Scientist: The target is a UBC core domain-containing protein from Pichiaceae.

Its sequence is: MGFGSNRILKELKQFQASDSLQLIPSDDISVQYVDMKVGNNPLYPETYRLRFIIEDDYPFAPPQVQFVGPNKIPIHPHIYSNGHICLNILYDGWSPANSLRTVSLSVQSMLSGNTDGSRPEGDHQYCKSAPKNPLHSKWVFDDDSI

The starting minibinder is: NPDEFLEELDALVAEEIELMIEGENEELVDDFFRPLSRYYRRKTGEPISPERRARYRRWLEEARRRR

Folding the sequences together gives this model.
């Protein structure tokens, strides 16, 4: 049980489910799942599943976050077909003020505002060589500087 | 903005101290500064100053006494 165990336990206890975000019960505190629905966007009619792997240094270190099966992985220019998500708050932009819920909301917002039904450029090449842990990927982050 | 970052960091540390005290986990006291120092270095490129580290240690000690 790592440093952030009290923080994650409090987050789980206080997670406010909604029609569009549901925390999925897990036997392993270090692995959490959130099911997400995206309203008002015909590109995203399904329920999508985020997996959070809680690192020992959470919340000062980001969790590993990706979409996982068996649910479909949403098609988005910043979401690779292996479920890895190119979103700055998951990497260089991480702050301990984020939580499972706020990350889920940010990802939901990214999907909700999107009109582009394509994968990232170089998706196939990325997925061939990508590390399993997305925190080890070498991103050129899209904070409007790239 | 460095001043905004430090103000936000202070608030986050104060909140994490309260969570550690509420959880009564003495083993995490020494572990607290390691992840904090890593985060600080990641954000600033510099080690956390001895003065700010001492400030947070005092806050932790004060919080433990109030318990």
């Amino acid at each position: 049980m790592g440093f952030g165990s009290n923080r994650i336990l409090k987050e789980l206890k206080q997670f406010q489910a909604s029609d569009s975000l549901q925390l999925i019960p897990s036997d392993d505190i270090s692995v959490q799942y959130v099911d997400m629905k995206v309203g008002n966007n015909p590109l995203y009619p399904e329920t999508y599943r985020l997996r959070f792997i809680i690192e020992d240094d959470y919340p000062f270190a980001p969790p590993q976050v990706q979409f996982v099966g068996p649910n479909k992985i949403p098609i988005h220019p910043h979401i690779y077909s292996n479920g890895h998500i190119c979103l700055n708050i998951l990497y260089d932009g991480w702050s301990p003020a984020n939580s499972l819920r706020t990350v889920s909301l940010s990802v939901q917002s990214m999907l909700s505002g999107n009109t582009d039904g394509s994968r990232p450029e170089g998706d196939h090449q990325y997925c061939k060589s990508a590390p399993k842990n997305p925190l080890h990927s070498k991103w050129v982050f899209d904070d409007d500087s790239i | 903005n460095p001043d905004e970052f430090l103000e936000e960091l202070d608030a986050l540390v104060a909140e994490e101290i309260e969570l550690m005290i509420e959880g009564e986990n003495e083993e995490l006291v020494d572990d607290f500064f390691r992840p904090l120092s890593r985060y600080y270095r990641r954000k600033t490129g510099e080690p956390i100053s001895p003065e700010r580290r001492a400030r947070y240690r005092r806050w932790l000690e004060e919080a433990r006494r109030r318990r």

Colleague: All the structures and binding effects we discuss are predicted by computation, and none is measured.

Scientist: What does E22D, in the binder's first helix, do?

Colleague: Binding is expected to stay about the same. Glu22 forms a salt bridge with the target's Lys10, while aspartate, one carbon shorter, finds no lasting contact. That bridge appears dispensable, and the starting design remains the parent, the best design so far, on which the next edit is made.

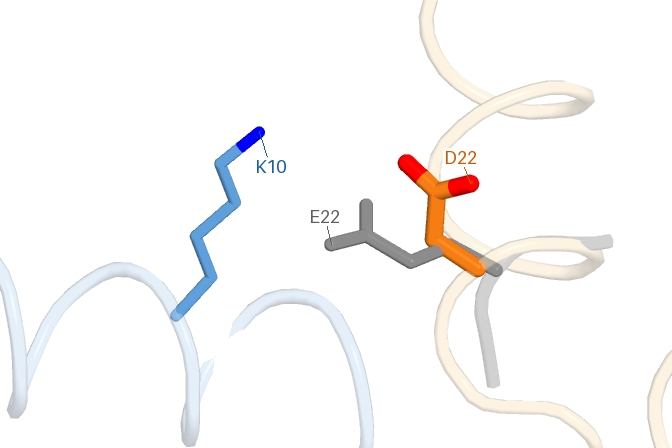
E22D beside the target's Lys10, with the old side chain in gray, the new one in orange and target residues in blue. Only one of the repeated predictions is pictured each time, with dashes for its possible hydrogen bonds; the text goes by what most predictions agree on, which may be fewer bonds.

Scientist: And L36K, in the second helix?

Colleague: This variant is expected to be a much weaker binder, so it is dropped. Leu36 rests against the target's Phe60. With lysine the binder cannot be placed reliably, so its new contacts are unknown, but burying a charge against an aromatic ring is probably costly.

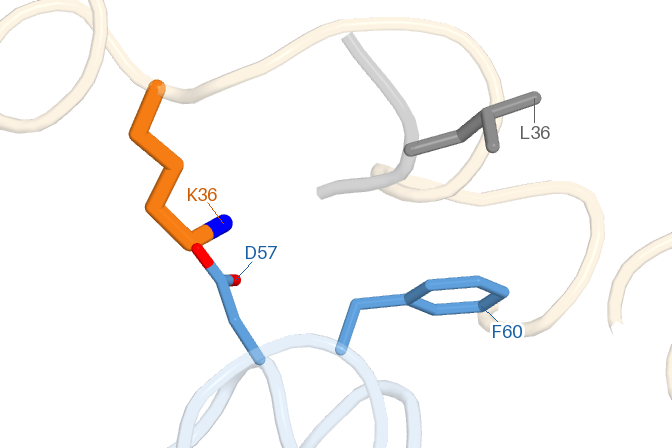
L36K laid onto the parent's pose, near the target's Asp57 and Phe60.

Scientist: What about L28H, in the loop between those helices?

Colleague: No real change in binding is expected, and the parent stays. Leu28 lies against the target's Phe3, whereas the more polar histidine holds no consistent contact. The binder's Pro35 also loses touch with Phe3, so neither contact seems to contribute much here.

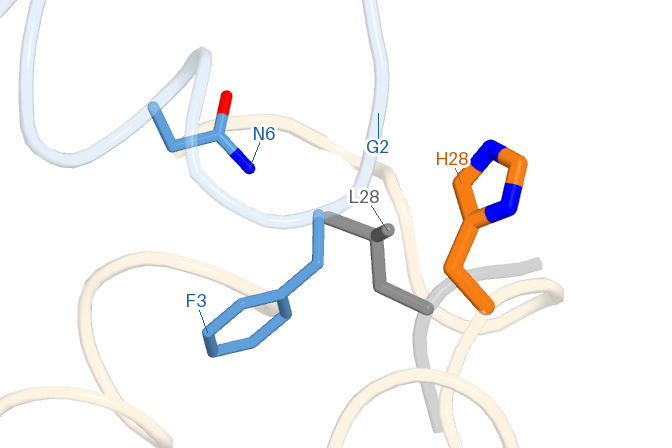
L28H with the target's Gly2, Phe3 and Asn6.

Scientist: How does L36R fare?

Colleague: A far weaker binder is expected, and the edit is set aside. Leucine's packing on the target's Phe60 gives way to a complex with no dependable arrangement. Arginine and lysine are both long and positive, which suggests that this spot needs a nonpolar side chain.

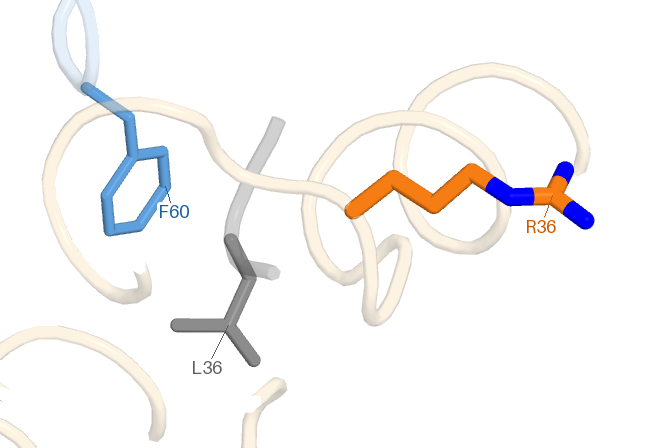
L36R superimposed on the parent's pose, beside the target's Phe60.

Scientist: Back in the loop, what comes of L28E?

Colleague: It is expected to bind about as well as the parent, which stays. Glutamate gives up leucine's contact with the target's Phe3 and finds no stable replacement. Unlike position 36, this position accepts a charge, perhaps because the loop lets it face water.

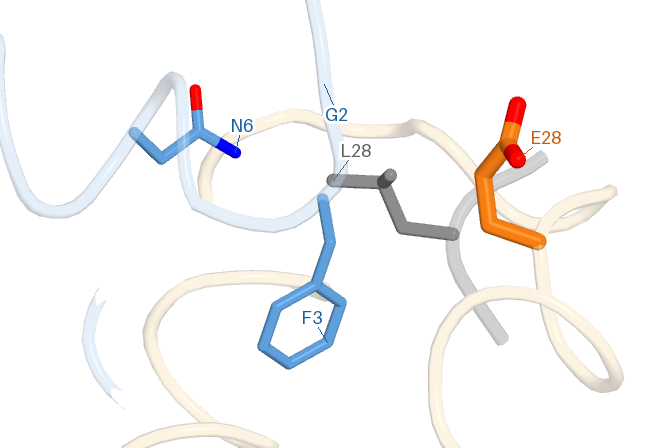
L28E near the target's Gly2, Phe3 and Asn6.

Scientist: What does L19N do in the first helix?

Colleague: Expected binding is essentially unchanged, and leucine is retained. Leu19 lies along the target's Arg7 and Lys10, while asparagine hydrogen bonds to Lys10. The new polar contact may roughly repay the lost packing.

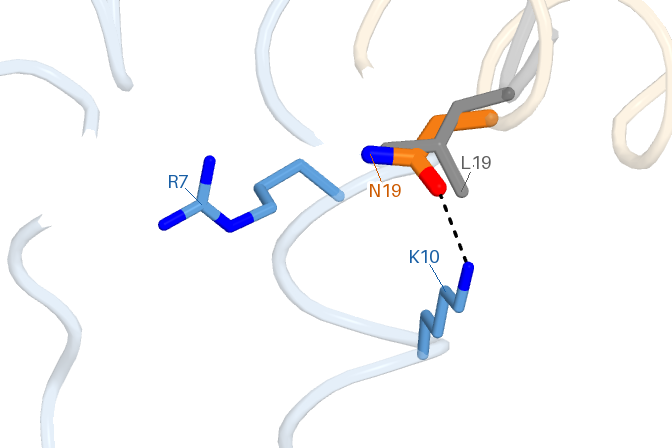
L19N with the target's Arg7 and Lys10.

Scientist: And P35A, in the second helix?

Colleague: This one is expected to be a much stronger binder, and it becomes the parent. Alanine touches the same target residues as proline: Phe3, Asp57 and Phe60. Elsewhere, the binder's Leu12 gains contact with Phe60 and its Leu19 with the target's Asn6, while its Glu16 leaves Phe60 and its Met20 leaves Phe3. Proline lacks the backbone hydrogen used in helical hydrogen bonds, so alanine may give a more regular helix that seats better.

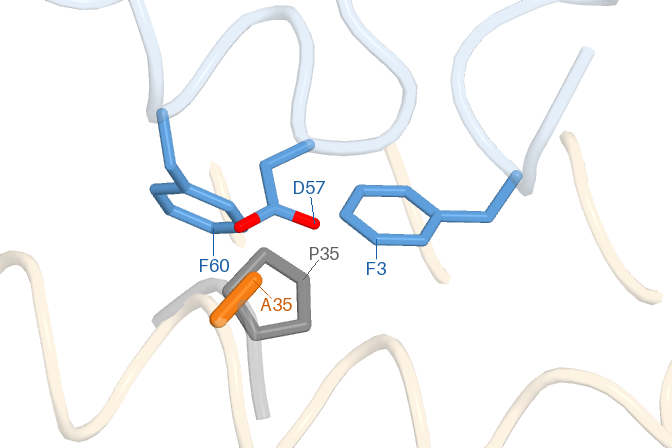
P35A among the target's Phe3, Asp57 and Phe60.

Scientist: With Ala35 in place, what about L36I next door?

Colleague: The variant is expected to be a stronger binder, so Ile36 is carried forward too. Like leucine, it packs against the target's Phe60. The binder's Val13 and Glu16 now reach that ring, its Leu12 shifts from Phe60 toward the target's Ala97, and its Leu19 stops packing on Asn6. Isoleucine stays nonpolar but branches closer to the backbone, which may fit both helices around the ring more snugly.

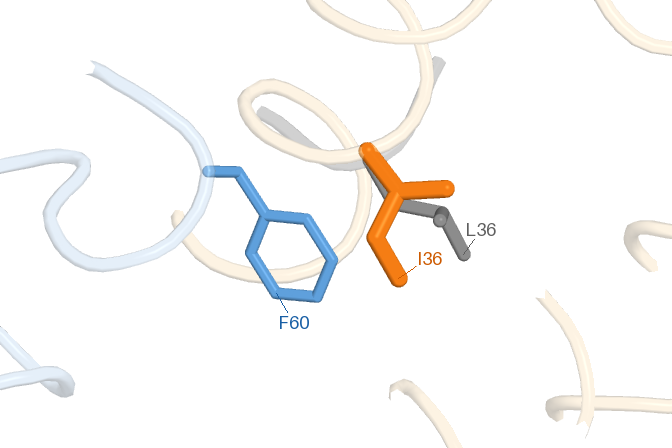
L36I against the target's Phe60.

Scientist: What happens with L12G, in the first helix?

Colleague: It is expected to be neither stronger nor weaker, so the parent stands. Leu12 covers the target's Pro96 and Ala97, while glycine only grazes Phe60 and Pro96. Other binder residues may compensate: Leu9 packs on Phe60, and Glu8 and Asn25 hydrogen bond to the target's Ser95 and Asn6, respectively.

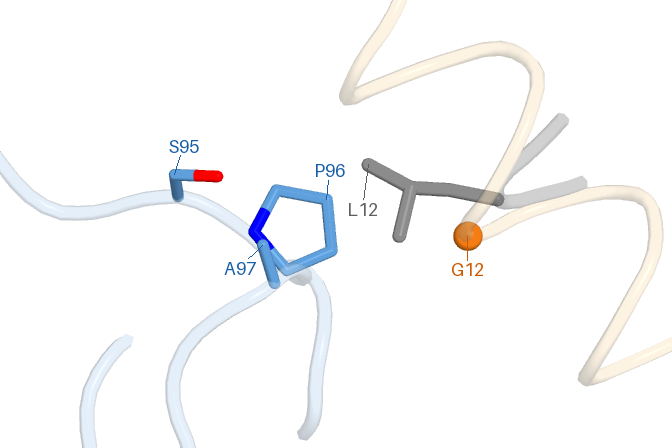
L12G with the target's Ser95, Pro96 and Ala97.

Scientist: And the loop edit N25D?

Colleague: Binding is expected to hold level, and the edit is not kept. In the parent, Asn25 only brushes the target's Phe3, Ser5 and Asn6, and aspartate makes no persistent contact. There seems to be little to lose at this edge.

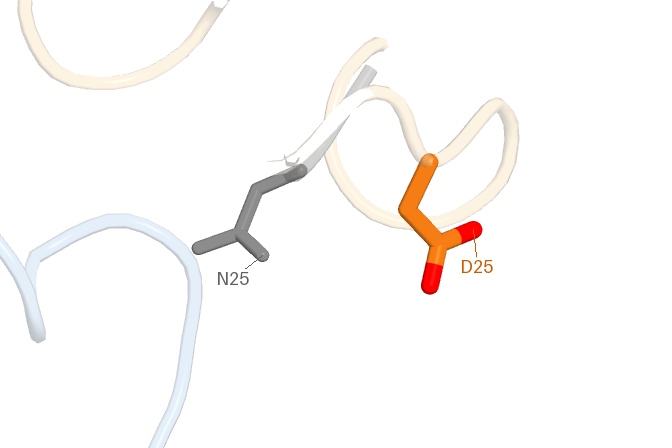
N25D with the parent laid onto the new pose and no target residue close enough to draw.

Scientist: What does A35G do in the second helix?

Colleague: It is expected to make a much weaker binder, so alanine stays. Ala35 nestles against the target's Phe3, Asp57 and Phe60, but glycine hardly reaches the last two and loses Phe3. The methyl group probably fills a small space, and glycine's flexibility may also loosen the helix.

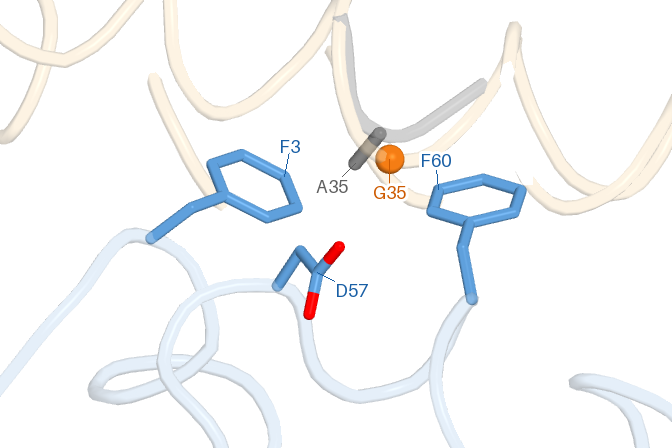
A35G with the target's Phe3, Asp57 and Phe60.

Scientist: How about D31P, earlier in that helix?

Colleague: Much the same binding is expected, and the parent is unchanged. Both residues only skim the target's Phe3, though the binder's Leu19 gains packing on the target's Lys10. Proline is generally easier to accommodate near the start of a helix, which may distinguish this position from 35.

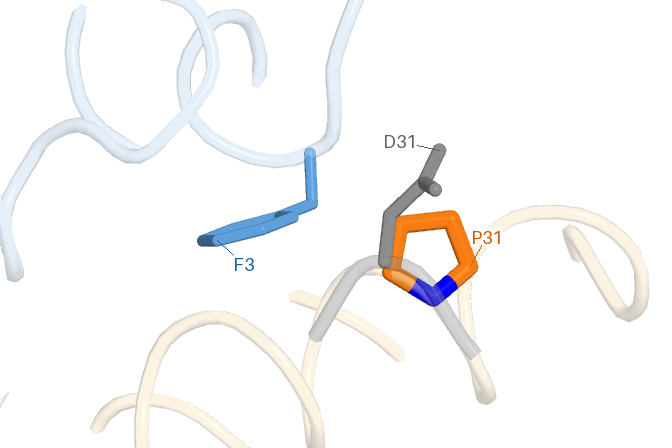
D31P near the target's Phe3.

Scientist: What is the result of E16L, in the first helix?

Colleague: A weaker binder is expected, so Glu16 is retained. Leucine preserves the packing on the target's Pro59 and Phe60 but cannot form glutamate's salt bridge with Arg7. The binder's Leu12 also moves from Ala97 to Phe60, its Val13 leaves that ring, and its Arg42 gains a hydrogen bond to the Phe60 backbone. The missing charge pair is the likeliest cost.

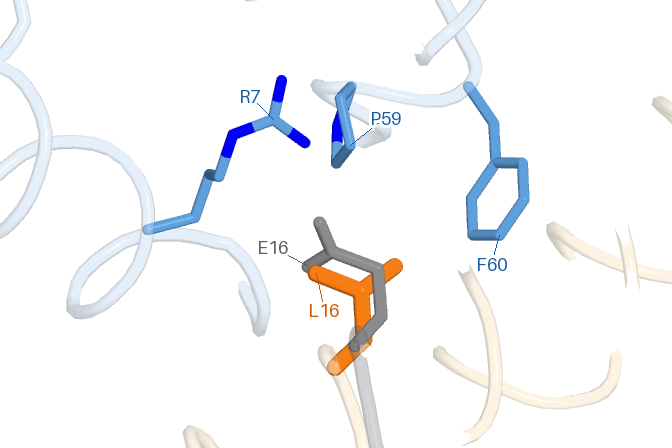
E16L beside the target's Arg7, Pro59 and Phe60.

Scientist: And F32M, in the second helix?

Colleague: This variant is expected to be a stronger binder and takes over as the parent. Phe32 touches the target's Phe3 and Phe60, while methionine touches only Phe3, so the contacts alone do not explain the gain. A flexible nonpolar chain may settle against Phe3 more comfortably than a rigid ring.

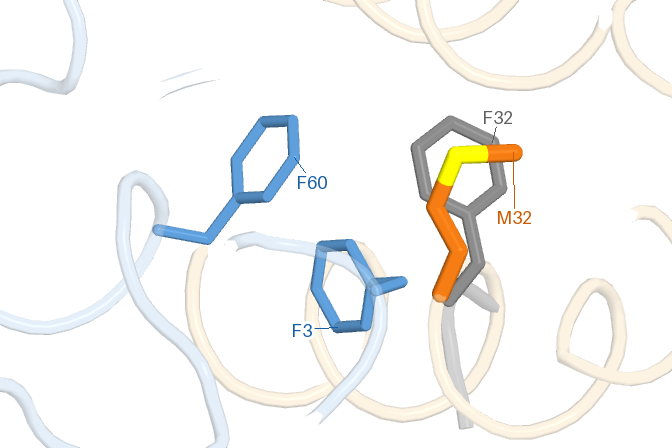
F32M with the target's Phe3 and Phe60.

Scientist: On that parent, what does E16A do?

Colleague: It is expected to be a far weaker binder and is discarded. No trustworthy placement on the target emerges. Alanine cannot pair with the target's Arg7 and is probably too short to pack on Pro59 and Phe60, as leucine still does. Glu16 thus seems to matter for both its charge and its length.

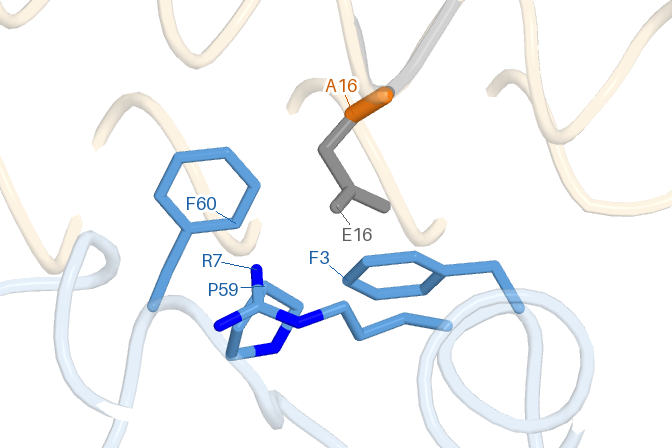
E16A laid onto the parent's pose, with the target's Phe3, Arg7, Pro59 and Phe60.

Scientist: What about L12G again, now alongside Met32?

Colleague: Once more, no appreciable change in binding is expected, and Leu12 stays. Its packing on the target's Pro96 and Ala97 gives way to a faint touch on Phe60. The binder's Glu8 may make up for this by hydrogen bonding to Ser95 and packing on Ala97, as may its Leu9 by meeting Phe60.

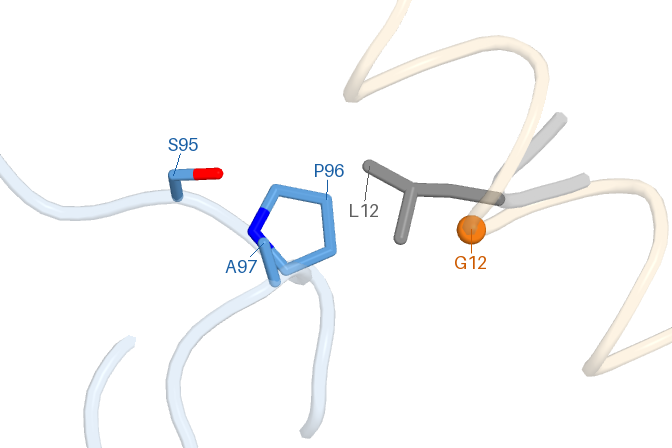
L12G opposite the target's Ser95, Pro96 and Ala97.

Scientist: How does A35H compare with the parent?

Colleague: A much weaker binder is expected, so it goes no further. Histidine keeps alanine's contacts with the target's Phe3 and Asp57 but loses Phe60. The binder's Val13 also leaves Phe60 and its Arg38 loses a salt bridge to Asp57, although its Leu19 gains contact with Lys10. The ring is probably too large for the space and disturbs its neighbors.

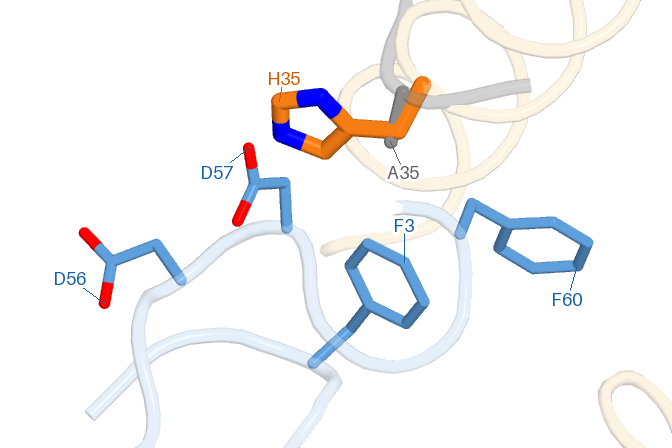
A35H among the target's Phe3, Asp56, Asp57 and Phe60.

Scientist: And M32V, one helical turn earlier?

Colleague: That variant is expected to be a much weaker binder, and methionine remains. Valine still touches the target's Phe3, but the binder's Val13 loses Phe60 and its Leu19 loses a backbone hydrogen bond to the target's Asn6. Being nonpolar is apparently not enough: short, branched valine may lack the reach to meet Phe3 without shifting the binder.

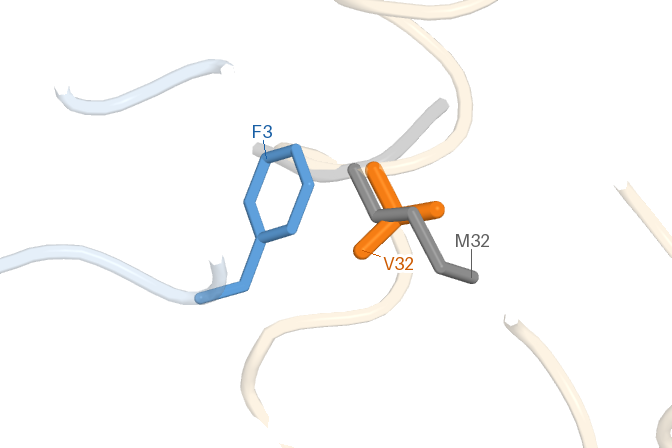
M32V against the target's Phe3.

Scientist: What does L12V do in the first helix?

Colleague: It is expected to be a comparable binder, leaving the parent in place. Valine keeps leucine's contacts with the target's Pro96 and Ala97 and adds Phe60, while the binder's Glu8 hydrogen bonds to Ser95 and packs on Ala97. Extra contacts do not necessarily improve predicted binding.

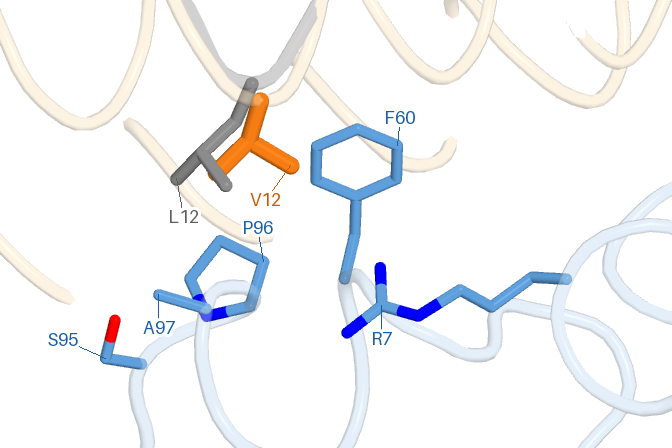
L12V with the target's Arg7, Phe60, Ser95, Pro96 and Ala97.

Scientist: Which design comes out best overall?

Colleague: The one carrying P35A, L36I and F32M. It is expected to be a much stronger binder than the starting design, and its interface is predicted with confidence.

Its sequence is: NPDEFLEELDALVAEEIELMIEGENEELVDDMFRAISRYYRRKTGEPISPERRARYRRWLEEARRRR

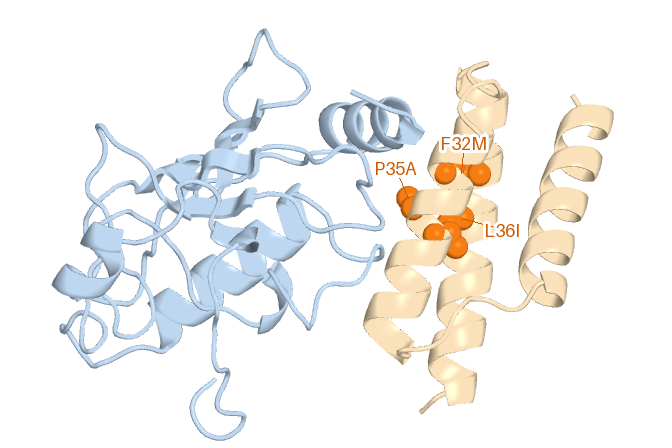
The whole final complex, with the target in pale blue, the binder in pale orange and the side chains changed by F32M, P35A and L36I as orange spheres.

Scientist: So what does this target want from a binder?

Colleague: The predictions favor a closely fitted nonpolar surface against the target's Phe3 and Phe60. On the binder's second helix, that means long, flexible methionine at 32, small, helix-friendly alanine at 35 and branched isoleucine at 36. On the first helix, they favor glutamate at 16, which pairs with the target's Arg7 while packing on Pro59 and Phe60.

Around this core, the binder's Val13 and Tyr39 also pack on Phe60. Its Glu15 and Arg38 pair with the target's Lys10 and Asp57, its Arg42 hydrogen bonds to the backbone of Phe60, and its Lys43 to that of Asp92 and Trp94. No variant edits these positions, so their importance is untested. Binder positions 12, 19, 22, 25, 28 and 31 tolerate the edits tried, with no expected gain.

The predictions argue against a positive charge at 36, against glycine, proline or bulky histidine at 35, against short valine at 32, and against trading Glu16 for a nonpolar residue, especially a small one.